# Fitting a nanobody to the helical face of an HPt domain

How does a binder grip a surface that is greasy in one place and polar right beside it? The target is an HPt domain-containing protein from a Chloroflexota bacterium, and its mostly helical site mixes methionines and aromatic rings with glycines, histidines and charged groups. Covering the nonpolar parts releases water, but any polar group buried along the way needs a new partner.

Target sequence: MYVFNISIRVLDNYILRVGILQSMDDFDVEEWAEMQTKYVTHIISEIPKIKAALNSKDYEGLRIFGHNIKGSGGMYGFDDVTDVGFKMESLAKAEDFNSLEAVVGELETIINAKNCK

Starting nanobody: QVQLQESGGGLVQAGGSLRLSCAASGSDFRLSYMDWDRQAPGKQRELVATIDAGGSTDYADSVKGRFTISRDNAKNTVYLQMNSLKPEDTAVYYCNANIMDRENPGGNYWGQGTQVTVSS

Here is the predicted structure of the unmutated complex.
Amino acid sequence: MYVFNISIRVLDNYILRVGILQSMDDFDVEEWAEMQTKYVTHIISEIPKIKAALNSKDYEGLRIFGHNIKGSGGMYGFDDVTDVGFKMESLAKAEDFNSLEAVVGELETIINAKNCK
Amino acid sequence: QVQLQESGGGLVQAGGSLRLSCAASGSDFRLSYMDWDRQAPGKQRELVATIDAGGSTDYADSVKGRFTISRDNAKNTVYLQMNSLKPEDTAVYYCNANIMDRENPGGNYWGQGTQVTVSS
Repeated sequence: MYVFNISIRVLDNYILRVGILQSMDDFDVEEWAEMQTKYVTHIISEIPKIKAALNSKDYEGLRIFGHNIKGSGGMYGFDDVTDVGFKMESLAKAEDFNSLEAVVGELETIINAKNCK
Repeated sequence: QVQLQESGGGLVQAGGSLRLSCAASGSDFRLSYMDWDRQAPGKQRELVATIDAGGSTDYADSVKGRFTISRDNAKNTVYLQMNSLKPEDTAVYYCNANIMDRENPGGNYWGQGTQVTVSS
């Protein structure tokens, strides 16, 4: 029987995130779920601010927020949030209001779906 | 609670160099991105350089080839080596980190800023 050698550091993070019982140093399943829930709640709480930034054409505020969720989404197991962050950062640099409006809507949709569990 | 502290700013002649440092301190946290942003008088803040947890870097076009971001994970410190400085690099430079933190999940932390002034 053969097991692929993959990066120990990457695999450890992945294993911890898919619910192998460990603390924060060793994450446990319940603590991990609580951290994911707090992250989702945090993003939900930011949505009104992001909509206000969009309406005031605060593209730099949108770029910063996009950059931050690009960096944080995957850490909490939400690659879709990371992908939205990348789009938002890029579109904010381009000052593309209509595409940003669509991406803010996309973020709201995906984050609300995570909150329904 | 995590804190970020910048240092290394100052006054320098055009063509000169500076090295900025940003140290993260606190307990029970894990760094993701660490960034340098800057804000010149009357302008919006802009991302200058970013380094992720794995050491991958990216730069604003205006600083590519002149600035280098690096990190020392043992010290929880990020550095910005700034070479061939120009007057248009004059700004307050801010350290920013995205941190996995039990108390503030998804938290974004900013330092107080350090002034860089490049004279002609």

Every structure here is a model, and every verdict on binding is computed rather than measured. Numbering runs sequentially along each chain, with no antibody scheme.

At the start, the nanobody's CDR1 lies against target H67, G71 and M75, while CDR3 stretches from target F27 and W32 to H42 and N68. Each variant alters the nanobody and is compared with the incumbent, the best design so far.

## 1. N98L and N104H

Suppose we swap N98L and N104H into CDR3. Would that be an upgrade for binding? Yes, a predicted upgrade, and both are kept.

N98 hydrogen-bonded to the backbone of target N68; leucine instead rests against N68, G71 and S72. H104 only grazes target Y76, where asparagine had no lasting contact. The pose shifts, and binder G106 gains a backbone hydrogen bond to N68. Nonpolar cover may suit these small target residues, though the substitutions cannot be credited separately.

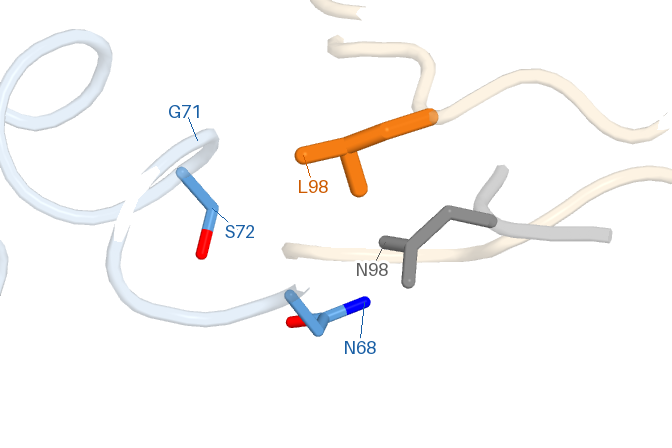
N98L beside target N68, G71 and S72, with the old side chain gray, the new one orange and target residues blue. Each close-up shows one of several predicted models, with close polar atoms joined by dashes; some don't hold up in repeat predictions, and the text doesn't count them.

## 2. G54Y and S56R

Should the CDR2 pair G54Y and S56R go into affinity maturation? No; it is predicted to undermine binding, so the incumbent stays.

Neither original residue held the target. Y54 now reaches target L16, R56 finds no partner, and binder D35 adds packing against target H67. These gains do not explain the loss.

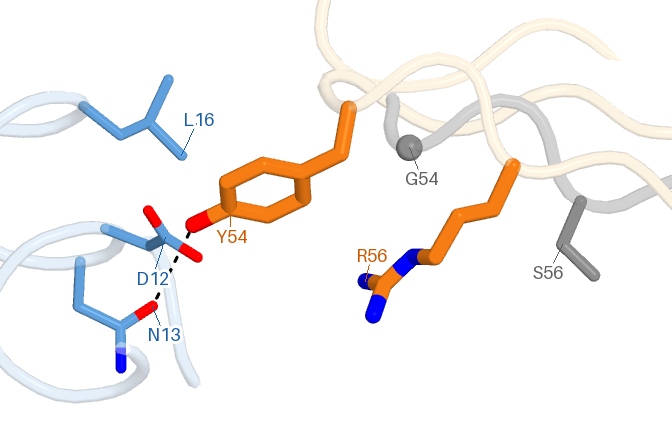
G54Y and S56R with target D12, N13 and L16.

## 3. S32F, G54Y and G106M

Are S32F, G54Y and G106M likely to strengthen binding? Yes, the model says so, and all three join the incumbent.

In CDR1, S32 touched target M75 and hydrogen-bonded to the G71 backbone; phenylalanine spreads over S72, M75 and Y76. In CDR3, position 106 trades backbone hydrogen bonds to target N68 and Y76 for methionine packing on Y39, H42, N68 and S72. Y54 meets target R17.

The pose shifts: binder P105 gains a backbone bond to Y76, while Y33 and L98 lose some packing. Burying more nonpolar surface plausibly pays for the losses. Notice that G54Y has now appeared with opposite outcomes, so its companions matter.

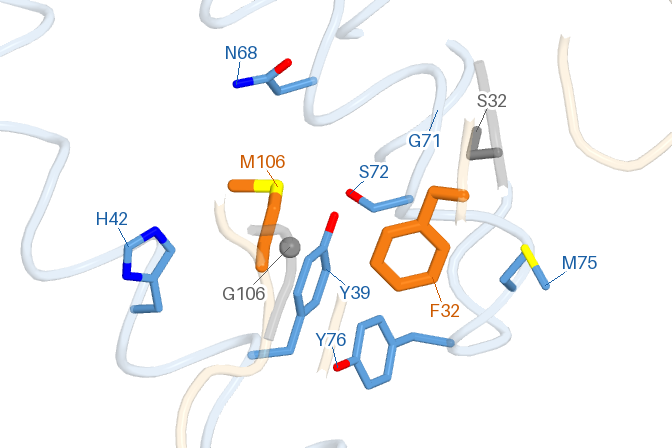
G106M and S32F among target Y39, H42, N68, G71, S72, M75 and Y76.

## 4. S56R and D101T

What if we introduce S56R and D101T: is that an upgrade? Yes, the computed binding improves, and both carry forward.

Position 56 stays out of contact. In CDR3, D101 brushed target M35, and threonine brushes both M24 and M35. Elsewhere, binder A53 settles against target M75, and D35 against H67. Removing a charge beside methionines may help, but the direct evidence is thin.

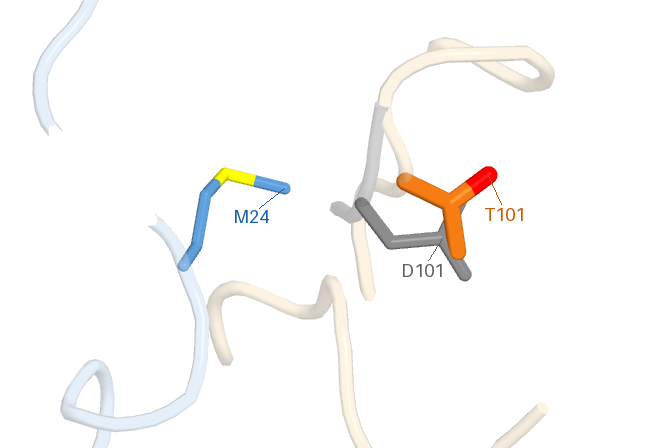
D101T near target M24.

## 5. D35T and P105G

Do D35T and P105G belong in the maturation round? No; predicted binding falls sharply, and we discard them.

Binder D35 hydrogen-bonded to target H67. P105 lay against target K38, Y39 and H42, its backbone bonded to Y76. The variant cannot be placed reliably, so its contacts are unknown. Threonine lacks aspartate's charge and glycine lacks proline's rigid ring; either could be responsible.

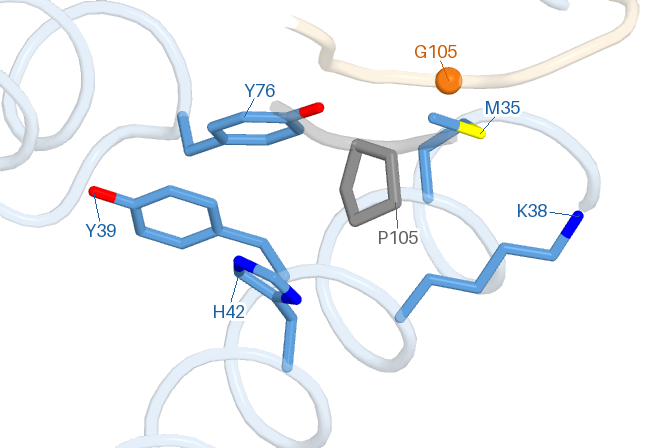
P105G laid onto the earlier design's pose, with target M35, K38, Y39, H42 and Y76.

## 6. Y33S and R102Y

Is binding likely to strengthen with Y33S and R102Y? No, it is predicted to weaken greatly, and the incumbent stands.

In CDR1, Y33 covered target H67 and hydrogen-bonded to N68; serine keeps neither contact. In CDR3, R102 formed a salt bridge with target E31, leaned on F27 and bonded to the D25 backbone. In a shifted pose, tyrosine bonds to target E34 and touches M35, retaining only the backbone bond to K38. Those replacements apparently cannot offset the losses at both positions.

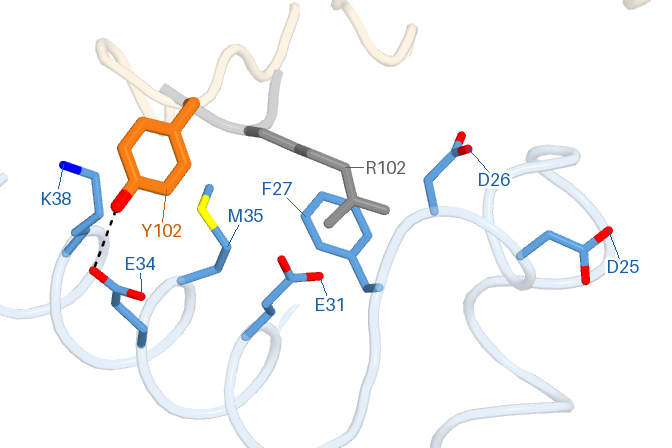
R102Y with target D25, D26, F27, E31, E34, M35 and K38.

## 7. R56S and T101M

Suppose we try R56S with T101M. An upgrade? No, a large predicted downgrade, so neither is kept.

Neither residue at 56 holds the target, and M101 skims target M35 while losing threonine's faint touch on M24. So small a change in contacts leaves this drop unexplained.

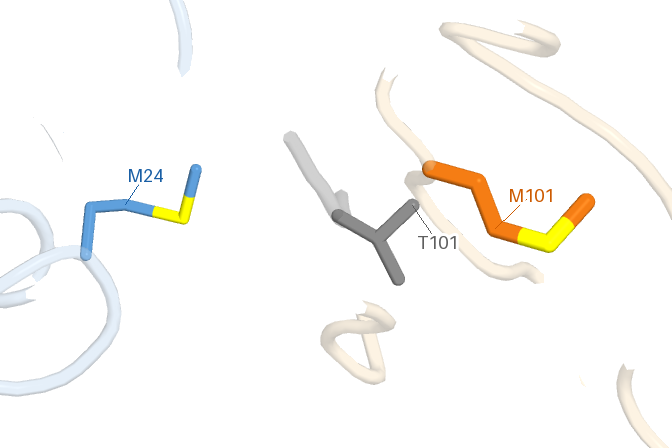
T101M near target M24.

## 8. T50N and A53Q

Should T50N and A53Q advance in CDR2? No; the model expects weaker binding, and they are dropped.

T50 sat against target H67, which asparagine hardly reaches. Q53 keeps alanine's contact with target M75 and adds I20, while binder M106 loses target H42. Perhaps a polar amide is a poor neighbor for methionine and isoleucine, or perhaps the loosened histidine contacts matter more.

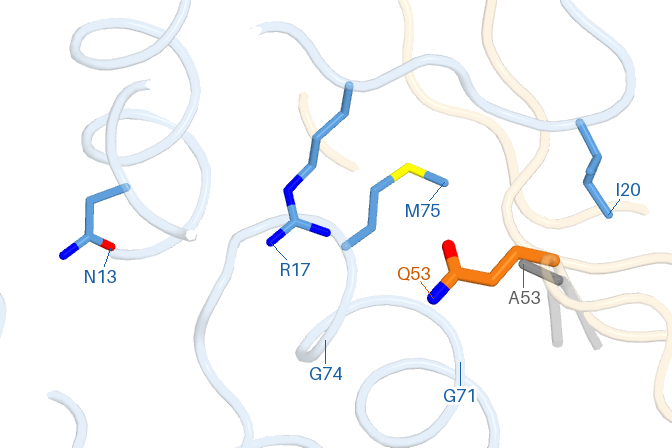
A53Q with target N13, R17, I20, G71, G74 and M75.

## 9. G26T, G55P and P105K

Are G26T, G55P and P105K likely to tighten binding? No, the prediction is far worse, and the incumbent remains.

In CDR1, G26 made a backbone hydrogen bond to target S23; G55 in CDR2 had no steady partner. No trustworthy pose emerges for the variant. Lysine at 105 would put positive charge near target K38, and replacing glycines could strain the loops, but both ideas are conjecture.

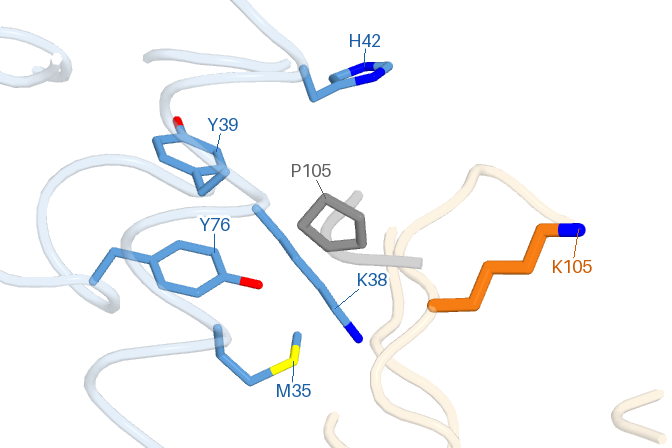
P105K laid onto the earlier design's pose, with target M35, K38, Y39, H42 and Y76.

## 10. Y54K and G55E

Imagine Y54K and G55E in CDR2. Would binding benefit? No, this is a modelled downgrade, and we set it aside.

Y54 lightly touched target R17, G74 and M75. Lysine gives that up, and E55, like the glycine before it, holds nothing. Even a glancing ring may be worth more here than charges without target partners.

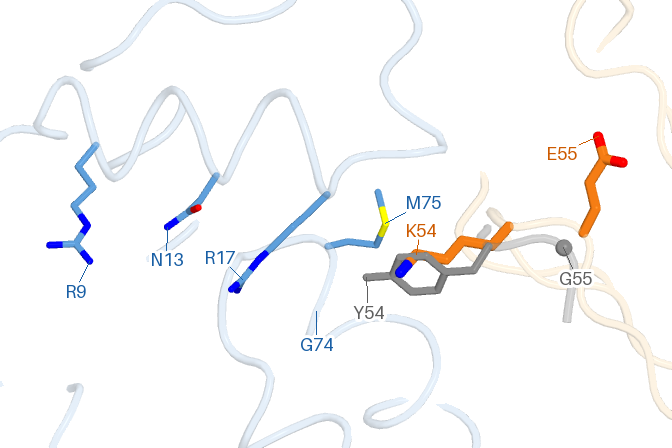
Y54K and G55E with target R9, N13, R17, G74 and M75.

## 11. D28S, L31I and I51Y

Should D28S, L31I and I51Y go into the maturation round? Yes; they are predicted to boost binding, and become part of the incumbent.

In CDR1, position 28 exchanges a backbone hydrogen bond with target S23 for light contact with M24 and D25. Position 31 loses a faint touch on target L21, and 51 in CDR2 stays out of contact. Removing an aspartate near target D25 might ease repulsion, but the contacts offer no clear explanation.

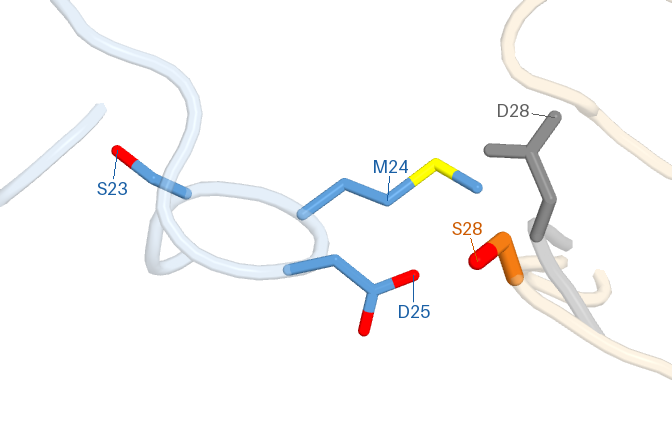
D28S beside target S23, M24 and D25.

## 12. F32Y, P105I and M106F

Is the trio F32Y, P105I and M106F likely to strengthen binding? No, computed binding is much weaker, and all are rejected.

Y32 gains a hydrogen bond to target Y76 but leaves G71. I105 adds target H42 while losing proline's backbone bond to Y76, and F106 adds target I43. The pose shifts, separating binder Y54 from target M75 and binder M100 from target W32. The larger side chains may disturb an already close fit.

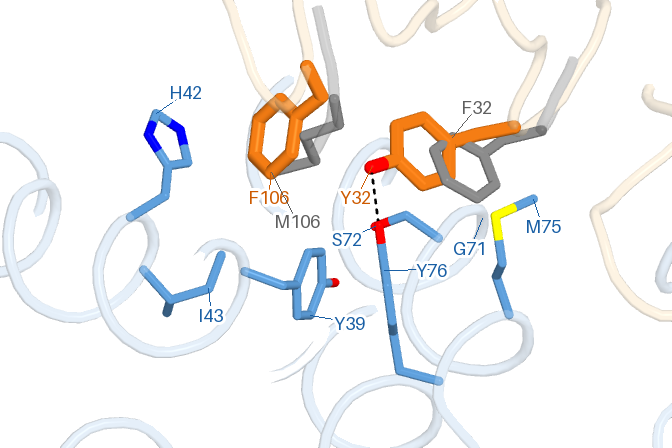
F32Y and M106F among target Y39, H42, I43, G71, S72, M75 and Y76.

## 13. Y33Q, G107P and N108Q

Suppose we combine Y33Q with G107P and N108Q in CDR3. Is that an upgrade? No, a predicted downgrade; the incumbent holds.

Q33 hydrogen-bonds to target H67 and N68, but loses the ring's packing on N68. Position 107 touches nothing steadily, before or after. N108 hydrogen-bonded to target N68, which the longer glutamine only grazes. The extra bond at 33 apparently falls short of compensating.

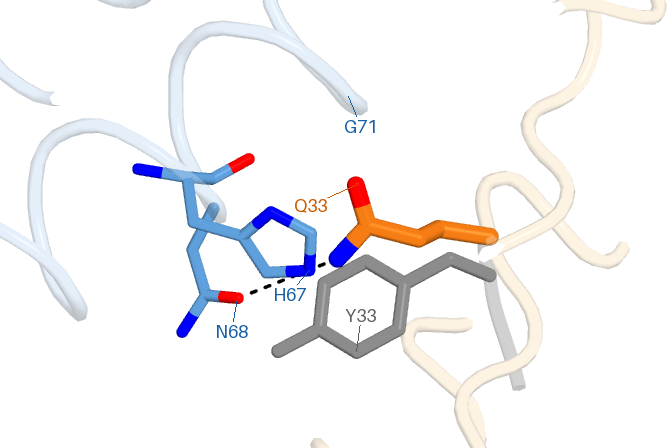
Y33Q with target H67, N68 and G71.

## 14. G107P and N108Q

Should G107P and N108Q advance with Y33 left intact? No; they too are expected to undermine binding, and are not kept.

Again the bond from 108 to target N68 disappears, so the pair is unfavorable even without Y33Q. Glutamine may misplace its amide, or proline may restrict the loop that presents it.

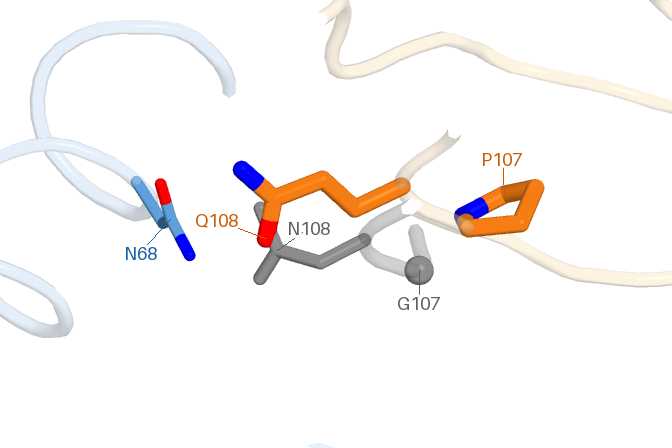
N108Q and G107P near target N68.

## 15. Y54W, L98I and R102E

Are Y54W, L98I and R102E likely to improve binding? No, the model predicts a steep decline, and we keep the incumbent.

Y54 now lies on target M75 and bonds to its backbone; tryptophan contacts G74 instead. I98 keeps target N68 and adds G71. E102 leaves target F27, making a backbone bond to K38. Binder Y33 also loses its bond to N68, and T50 its contact with H67. Charge reversal near the target's acidic loop is one plausible cause among several.

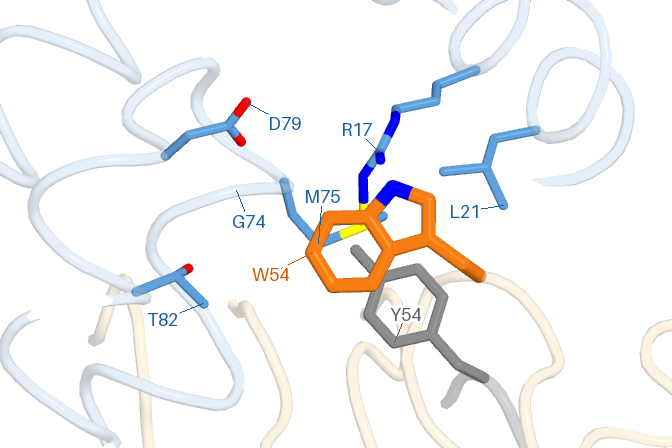
Y54W with target R17, L21, G74, M75, D79 and T82.

## 16. T50Y and L98Q

What about swapping in T50Y and L98Q: would binding gain? No, it suffers a large predicted loss, and both are discarded.

Y50 still meets target H67, and Q98 still meets N68. CDR3 even gains contacts with target D26, F27 and H42. Crowding at 50 or an unsatisfied amide at 98 is conceivable, but the contacts do not account for the result.

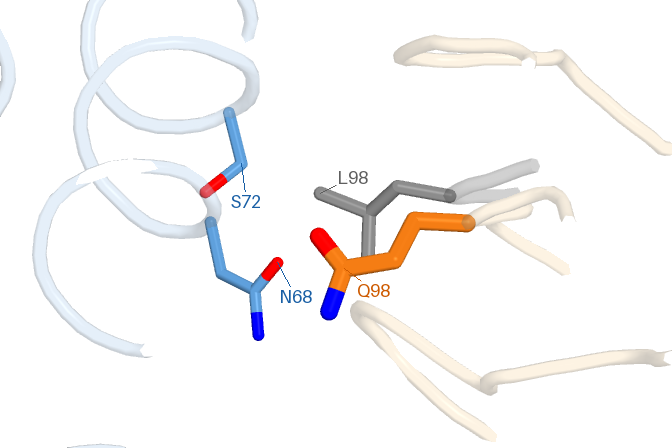
L98Q beside target N68 and S72.

## 17. F32V, D35N and R102S

Do F32V, D35N and R102S earn a place in maturation? No; they are predicted to undermine binding severely, so the incumbent stays.

V32 keeps target G71, S72 and M75 but no longer reaches Y76. N35, though close to aspartate in shape, loses target H67 entirely. S102 gives up target F27 and makes a backbone bond to K38. Binder Y54 and N108 also lose contacts, and new CDR3 packing apparently cannot make up the difference.

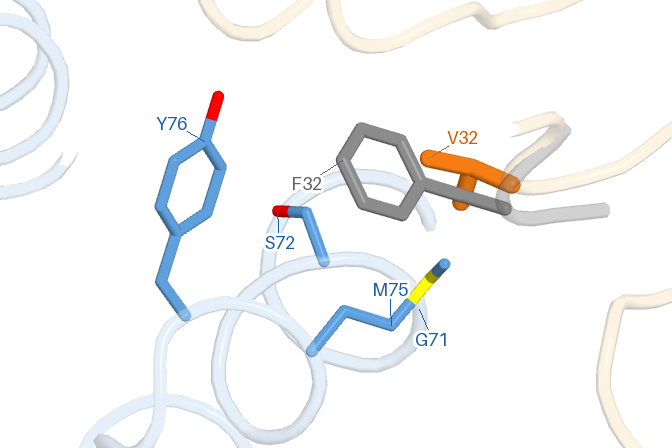
F32V with target G71, S72, M75 and Y76.

## What does this target want?

The best design is variant 11, with a confidently modelled interface and predicted binding far better than at the start. It carries D28S, L31I, S32F, I51Y, G54Y, S56R, N98L, D101T, N104H and G106M.

Final nanobody: QVQLQESGGGLVQAGGSLRLSCAASGSSFRIFYMDWDRQAPGKQRELVATYDAYGRTDYADSVKGRFTISRDNAKNTVYLQMNSLKPEDTAVYYCNALIMTREHPMGNYWGQGTQVTVSS

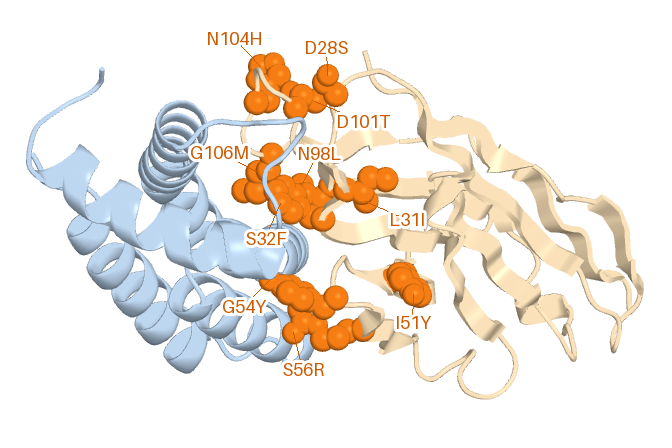
The whole final complex, with the target pale blue, the binder pale orange and side chains that differ from the start as orange spheres.

Because substitutions always came in groups, each preference is an inference. The predictions favor well-fitted nonpolar side chains: phenylalanine at binder position 32 over target G71, S72, M75 and Y76, leucine at 98 against N68, and methionine at 106 against Y39 and H42. Binder A53 and Y54 cover target M75, while M100, never varied, contacts target W32 and Y76.

Around target H67 and N68, they favor polar groups of the right reach: binder Y33, D35 and N108 supply hydrogen bonds, with compact T50 alongside. They also favor keeping binder P105 against target K38 and Y39, and R102 by F27. Every variant replacing D35, R102 or P105 fares far worse in the model.

What should we avoid? The predictions discourage shrinking the rings at 32 and 33, putting amides at 50, 53 or 98 in the combinations tried, and altering the 107–108 pair. They also discourage adding bulk merely to gain contacts, since on this surface a new contact often comes with a poorer computed fit overall.